Side-chain swaps in a minibinder against a Spirochaetota transporter

The target was a transporter from Spirochaetota, or possibly one domain of it.

Target sequence: MNNPLHGITLENLLIRLVDYYGWDGLFERLQLQCFYNDPSIKSSLKFLRKNLWARTKLENIYLDLEYYLNEESRR

Starting minibinder sequence: SPVADLRNQIADLKSNIKNGYGIVPKAKRKVAEAEAIAGGDGSDDEQAQLEYSKKRLRNAKAFIRRNKEWLVEAKQELAEAIVAANQ

This is the structural model for those sequences.
């Protein structure tokens, strides 16, 4: 089965986005309350696991970043 | 179900907007407090805190604006999902 997110957990996906953008940068790209007030991996995962609509938006941000980074590395 | 998921999303977005109206006045007060401390010639740390407070205010306003945009989209998607479910 070709899932573009195959092999990555939501936790690792979020960690990678926070590492790349920082919490402030992540909030600027996706204005979720869990990224605004005292954000943490634990609290954000709790929110994202409960809210599929928000998780889907975050996953799309990750896929766009991975595509961009893969294109940059091929140059 | 798509309809149930969209109804849940709409409820969450409405709650976010309501919370945002509480966040903006708090952020405005934080800016005012930081302005009073920094003055025109505050230390580097005081000026950095002022800029951080201003950033938080801009982000609070962006939070409301974006969630309102998402609410409009989710309501439109819900209307379409209801029509599709009745076909």
């Amino acid at each position: 089965m070709n899932n573009p997110l195959h092999g990555i957990t939501l936790e690792n996906l979020l960690i990678r986005l926070v590492d790349y953008y920082g919490w402030d940068g992540l909030f600027e790209r996706l204005q979720l309350q869990c990224f605004y007030n005292d954000p943490s991996i634990k609290s954000s995962l709790k929110f994202l696991r409960k809210n599929l609509w928000a998780r889907t938006k975050l996953e799309n941000i990750y896929l766009d970043l991975e595509y961009y980074l893969n294109e940059e590395s091929r140059r | 179900s798509p309809v149930a998921d969209l109804r849940n999303q709409i409820a969450d977005l409405k709650s976010n907007i309501k919370n945002g109206y509480g966040i903006v006045p708090k952020a405005k007060r934080k800016v005012a407090e930081a302005e009073a401390i920094a003055g025109g010639d505050g230390s580097d740390d005081e000026q950095a805190q002022l800029e951080y407070s201003k950033k938080r205010l801009r982000n609070a306003k962006a939070f409301i604006r974006r969630n309102k945009e998402w609410l409009v989209e989710a309501k439109q998607e819900l209307a379409e999902a209801i029509v599709a479910a009745n076909q």

Every structure here came from a model, and every effect on binding was computed from those structures rather than measured.

The first candidate carried K55R, in the binder's second helix, where Lys55 lay against the target's Asp24 and formed salt bridges with both Asp24 and Glu28. Per the model, the swap probably did not alter affinity. Arg55 still touched Asp24 and bridged to Glu28, so either positive side chain seemed to suit this acidic patch. The starting design remained the parent, meaning the best design so far, on which each new candidate was built.

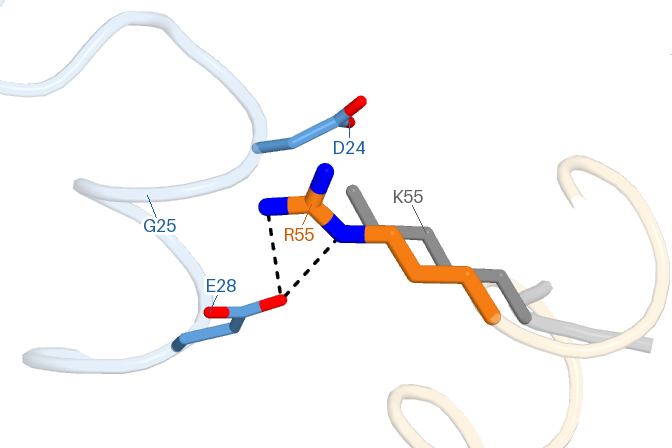
K55R beside the target's Asp24, Gly25 and Glu28, with the old side chain gray, the new one orange and target residues blue, as in all the close-ups. Dashes in these pictures mark polar contacts in a single prediction; a bond that most other predictions lack is treated as absent in the text.

One turn along that helix, N59I replaced an asparagine that rested on the target's Phe27 and Tyr36. This candidate's affinity was estimated to be lower than the parent's. The model could not place it with confidence, so we have no new contacts to read. Aromatic neighbours might seem to invite a hydrophobic residue, but perhaps the branched isoleucine fitted less easily than the flat, polar amide.

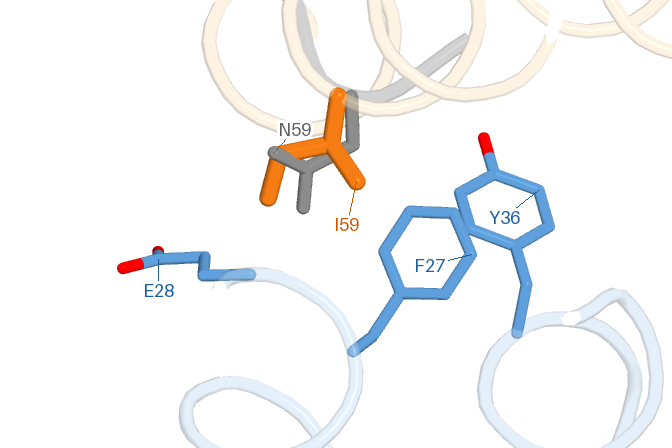
N59I with the target's Phe27, Glu28 and Tyr36.

Further along, the binder's Arg66 leaned on the target's Gln31, and the swap was R66H. Set against the parent, this candidate was predicted to be a weaker binder. Its position on the target was uncertain. Histidine is shorter, stiffer and mostly uncharged, and may have been unable to reach across Gln31 as arginine did.

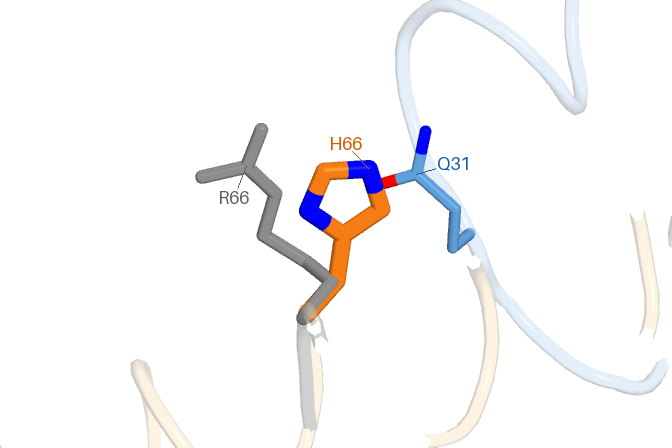
R66H, laid onto the parent's pose, near the target's Gln31.

Next came A62L, also in the second helix, at an alanine that only grazed the target's Gln31. With this swap, the modelled interaction was greatly reinforced. Leu62 now sat against Gln31, which suggests that the larger side chain filled space a methyl group had left open. Glutamine has a polar tip, but its methylene groups offer a surface for leucine to cover. This candidate became the parent.

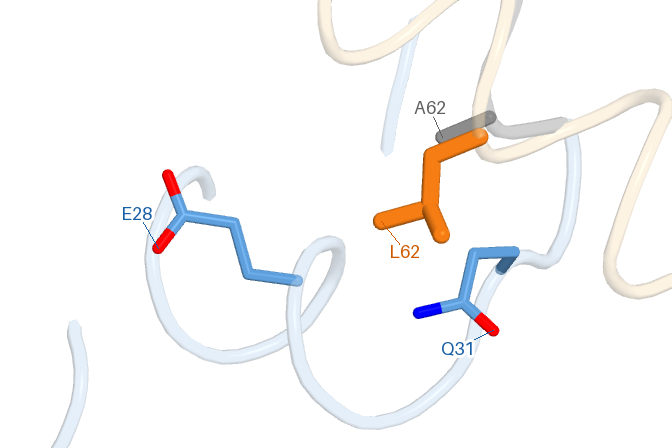
A62L with the target's Glu28 and Gln31.

Over in the binder's first helix, I23T changed an isoleucine that lay against the target's Tyr36. Per the model, binding moved downward relative to the parent. Thr23 hardly reached the ring. Elsewhere, the binder's Lys55 lost its salt bridge to Glu28, and its Arg56 lost both its packing against Tyr36 and its hydrogen bond to that residue's backbone. The smaller, more polar side chain probably gave Tyr36 too little support, loosening other contacts in turn.

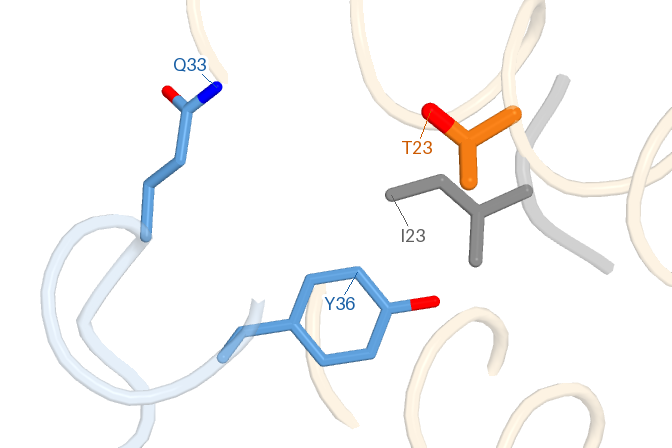
I23T with the target's Gln33 and Tyr36.

Back in the second helix, Trp70 touched the target's Leu30, Gln31, Leu32, Trp53 and Lys57, and W70A exchanged its rings for a methyl group. The model indicated that this probably lowered affinity a great deal. No reliable arrangement of the complex emerged. The likely reason is that alanine could cover little of the broad, largely hydrophobic surface that the indole had spanned.

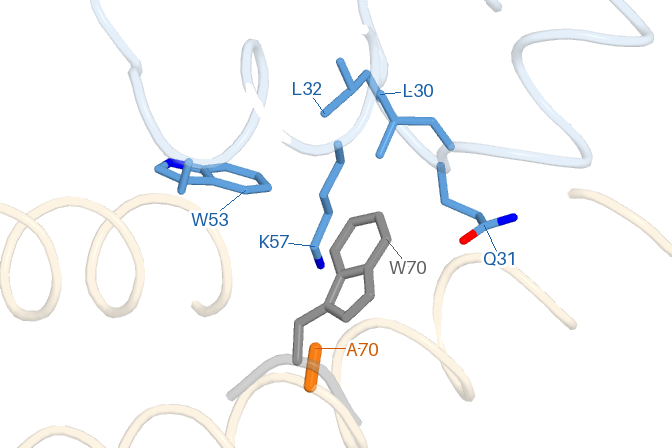
W70A with the target's Leu30, Gln31, Leu32, Trp53 and Lys57.

W70F put phenylalanine in place of the same tryptophan, facing the same patch. Its affinity was estimated to be far lower than the parent's. Again the model found no convincing placement. Being aromatic was apparently not enough, and the two swaps together suggest that this site depended on the size and shape of tryptophan's fused rings.

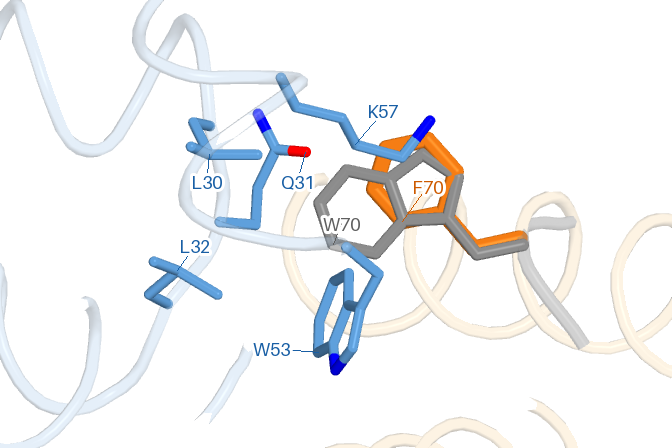
W70F with the target's Leu30, Gln31, Leu32, Trp53 and Lys57.

A turn beyond, E73N changed a binder glutamate that just brushed the target's Lys57. Compared with the parent, this candidate was a much weaker binder in the prediction. Asn73 made no consistent contact with the target. Losing a negative charge near the lysine may have mattered, but the contacts do not explain so large an effect.

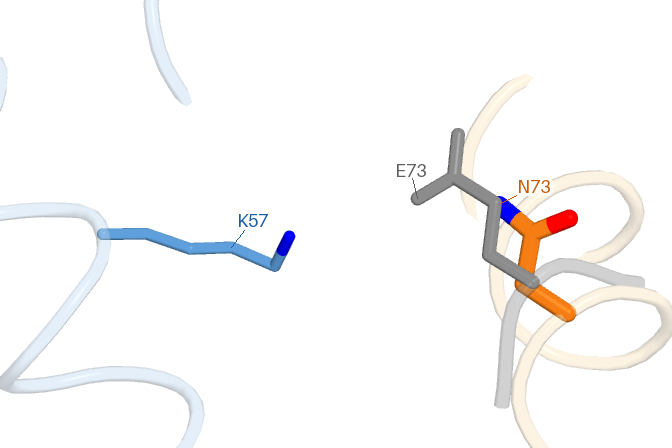
E73N near the target's Lys57.

The next swap was R56M, in the second helix. Arg56 lay against the target's Tyr36, hydrogen-bonded to it through its own backbone, and also bonded to the backbone of Tyr36 and to the target's Asn37. Owing to this swap, the predicted interaction was severely undermined. Met56 kept only a faint contact with Tyr36. Methionine is long and flexible, but it lacks the hydrogen-bond donors that presumably held arginine in place.

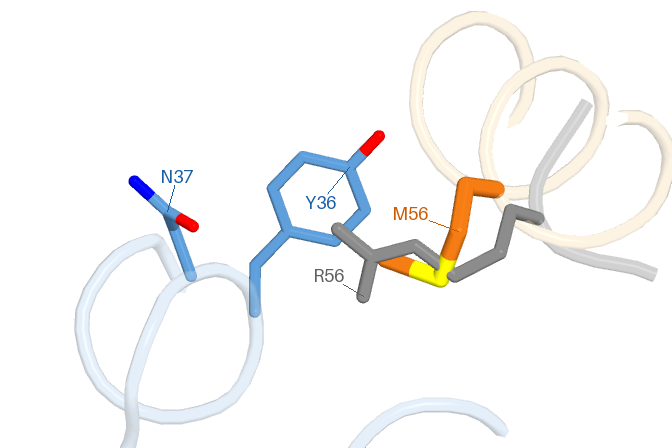
R56M with the target's Tyr36 and Asn37.

In the same helix, N67E replaced an asparagine that hydrogen-bonded to the backbone of the target's Gln31. Modelled binding moved sharply downward from the parent's. The bound geometry was uncertain, so we can only reason from chemistry. Asparagine can donate a hydrogen bond to a backbone carbonyl, whereas glutamate cannot, and it may have brought an unpaired charge into the interface as well.

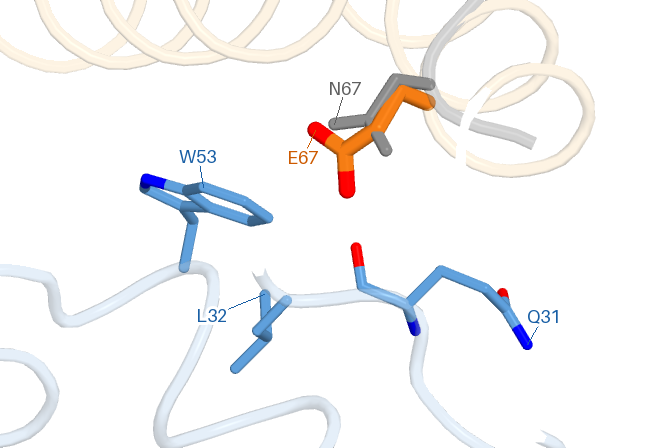
N67E, laid onto the parent's pose, with the target's Gln31, Leu32 and Trp53.

With the parent still carrying only A62L, I23Y returned to the first-helix isoleucine that touched the target's Tyr36. Per the model, this swap probably boosted affinity substantially. Tyr23 kept the contact with Tyr36 and added hydrogen bonds to the target's Gln33 and Asn37. Threonine had offered a hydroxyl too, but tyrosine carries it at the end of a large ring, which likely let it cover Tyr36 and reach the polar residues at once. This became the parent, with Leu62 and Tyr23 both carried forward.

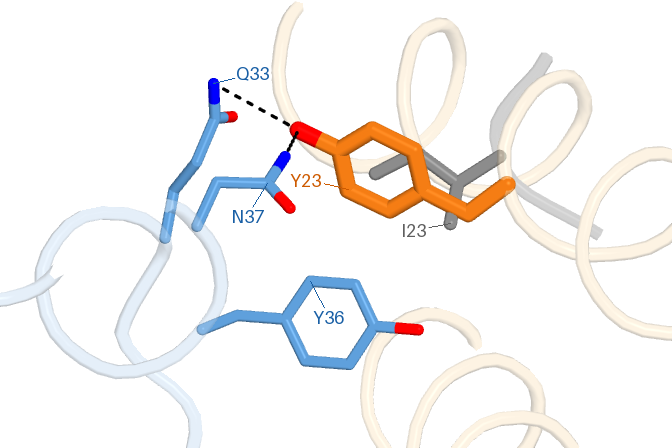
I23Y with the target's Gln33, Tyr36 and Asn37.

Near the beginning of the first helix, Q9R changed a glutamine resting on the target's Trp53. The candidate's affinity was estimated to be close to the parent's. Arg9 rested on the same ring, so a long side chain seemed to serve with or without a charge. The parent kept Gln9.

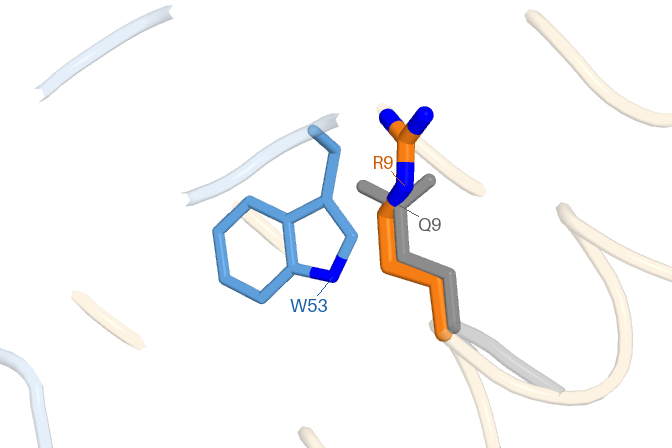
Q9R beside the target's Trp53.

Y23H then exchanged the binder's new tyrosine, with its contacts to Gln33, Tyr36 and Asn37, for histidine. Set against the parent, this candidate was expected to bind more weakly. His23 touched Tyr36 and hydrogen-bonded to it, but no longer bonded to Gln33 or Asn37. Other binder residues adjusted: Asn16 met Gln33 and took over a hydrogen bond to it from Asn19, Phe63 gained contact with Tyr36, and Arg56 lost its hydrogen bonds to Tyr36. The shorter ring probably could not sustain the network that tyrosine had supported.

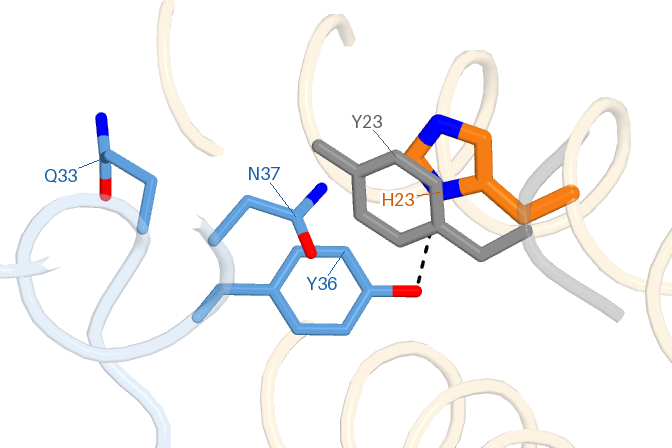
Y23H with the target's Gln33, Tyr36 and Asn37.

R56T revisited the binder arginine that bonded to the target's Tyr36 and Asn37. With threonine there, the computed interaction was greatly weakened. Thr56 scarcely met Tyr36, and the binder's Asn59 lost contact with that ring too. Neither a long nonpolar residue nor a short polar one had stood in for arginine, which suggests that the position needed reach and hydrogen bonding together.

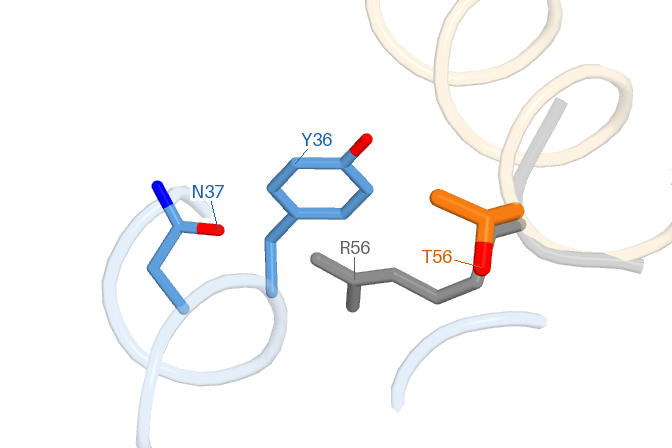
R56T with the target's Tyr36 and Asn37.

Another candidate combined two swaps in the second helix, Y52T and F63Q. Tyr52 only skimmed the target's Asp24, while Phe63 sat against its Phe27, Gln31 and Gln33. Per the model, binding fell far below the parent's. Thr52 had no lasting contact, and Gln63 kept only Phe27. The binder shifted on the target, its Tyr23 losing the bonds to Gln33 and Asn37, and its Arg56 backbone losing the bond to Tyr36. Loss of the phenyl ring's packing is a plausible cause, but neither swap was tried alone, so we cannot divide the blame.

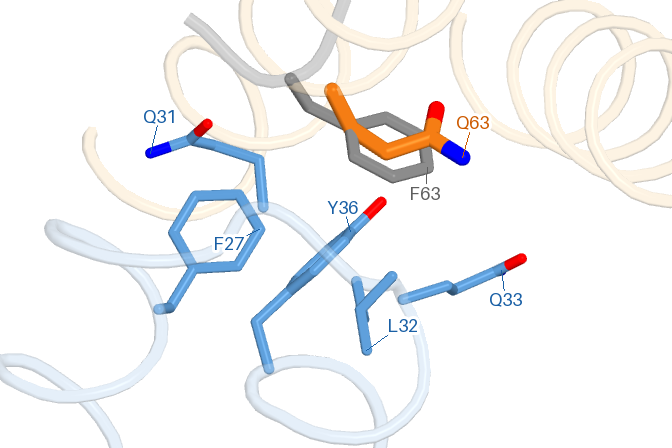
F63Q with the target's Phe27, Gln31, Leu32, Gln33 and Tyr36.

D12I, in the first helix, came paired with K55R, in the second. In this parent, Asp12 made only glancing contact with the target's Phe47 and Trp53, and Lys55 lay against the target's Asp24 and formed a salt bridge with it. Per the model, the pair probably raised affinity. Ile12 settled against Phe47, Arg55 touched Asp24 and bridged to Glu28, and the binder's Asn59 gained packing and a hydrogen bond with Glu28. A hydrophobic residue plausibly suited Phe47 better than a carboxylate did. K55R alone had made no clear difference, but that was in another parent, and D12I was never isolated, so the credit belongs to the pair. Both swaps were kept.

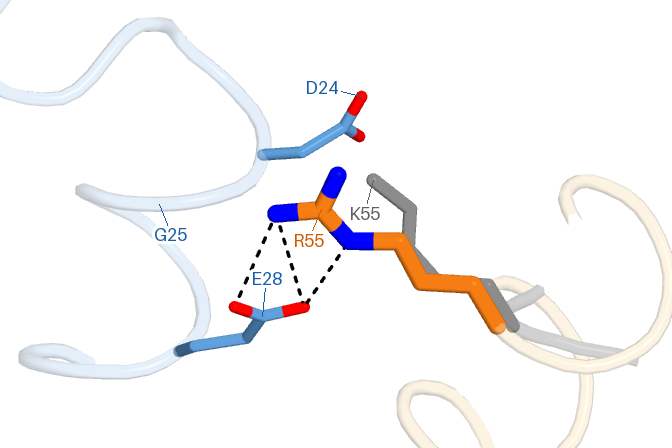
K55R, in the candidate also carrying D12I, with the target's Asp24, Gly25 and Glu28.

That candidate was the best of the series. It carried D12I, I23Y, K55R and A62L, its interface was modelled with confidence, and it was predicted to bind far better than the starting design.

Final minibinder sequence: SPVADLRNQIAILKSNIKNGYGYVPKAKRKVAEAEAIAGGDGSDDEQAQLEYSKRRLRNAKLFIRRNKEWLVEAKQELAEAIVAANQ

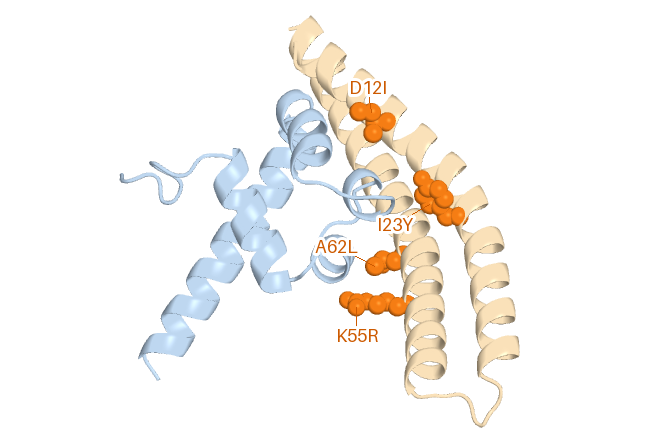
The whole final complex, with the target pale blue, the binder pale orange and the side chains that differ from the start as orange spheres.

So what does this target want from a binder? Along the binder's second helix, the predictions favored tryptophan at 70, spread over the target's Leu30 to Leu32 loop and its Trp53 and Lys57. They favored surrounding the target's Gln31, with leucine at 62, arginine at 66 and asparagine at 67 to bond with its backbone. The binder's Phe63 belonged to that cluster, though it was changed only as part of a pair. Around the target's Tyr36 and Asn37, they favored side chains that both pack and hydrogen-bond at a distance, tyrosine at 23 and arginine at 56, with asparagine at 59 alongside.

There was more freedom at binder position 9, where glutamine or arginine served, and at 55, where lysine or arginine could face the target's Asp24 and Glu28. Isoleucine at 12, against the target's Phe47, was favored in company with Arg55. The predictions argued against shrinking the binder's Trp70 or Tyr23, even to another aromatic, against giving up the hydrogen-bond donors at 56 or 67, and against removing the rings at 52 and 63 together. They also disfavored isoleucine at 59, histidine at 66 and asparagine at 73, where glutamate was strongly preferred despite how little of the target it touched.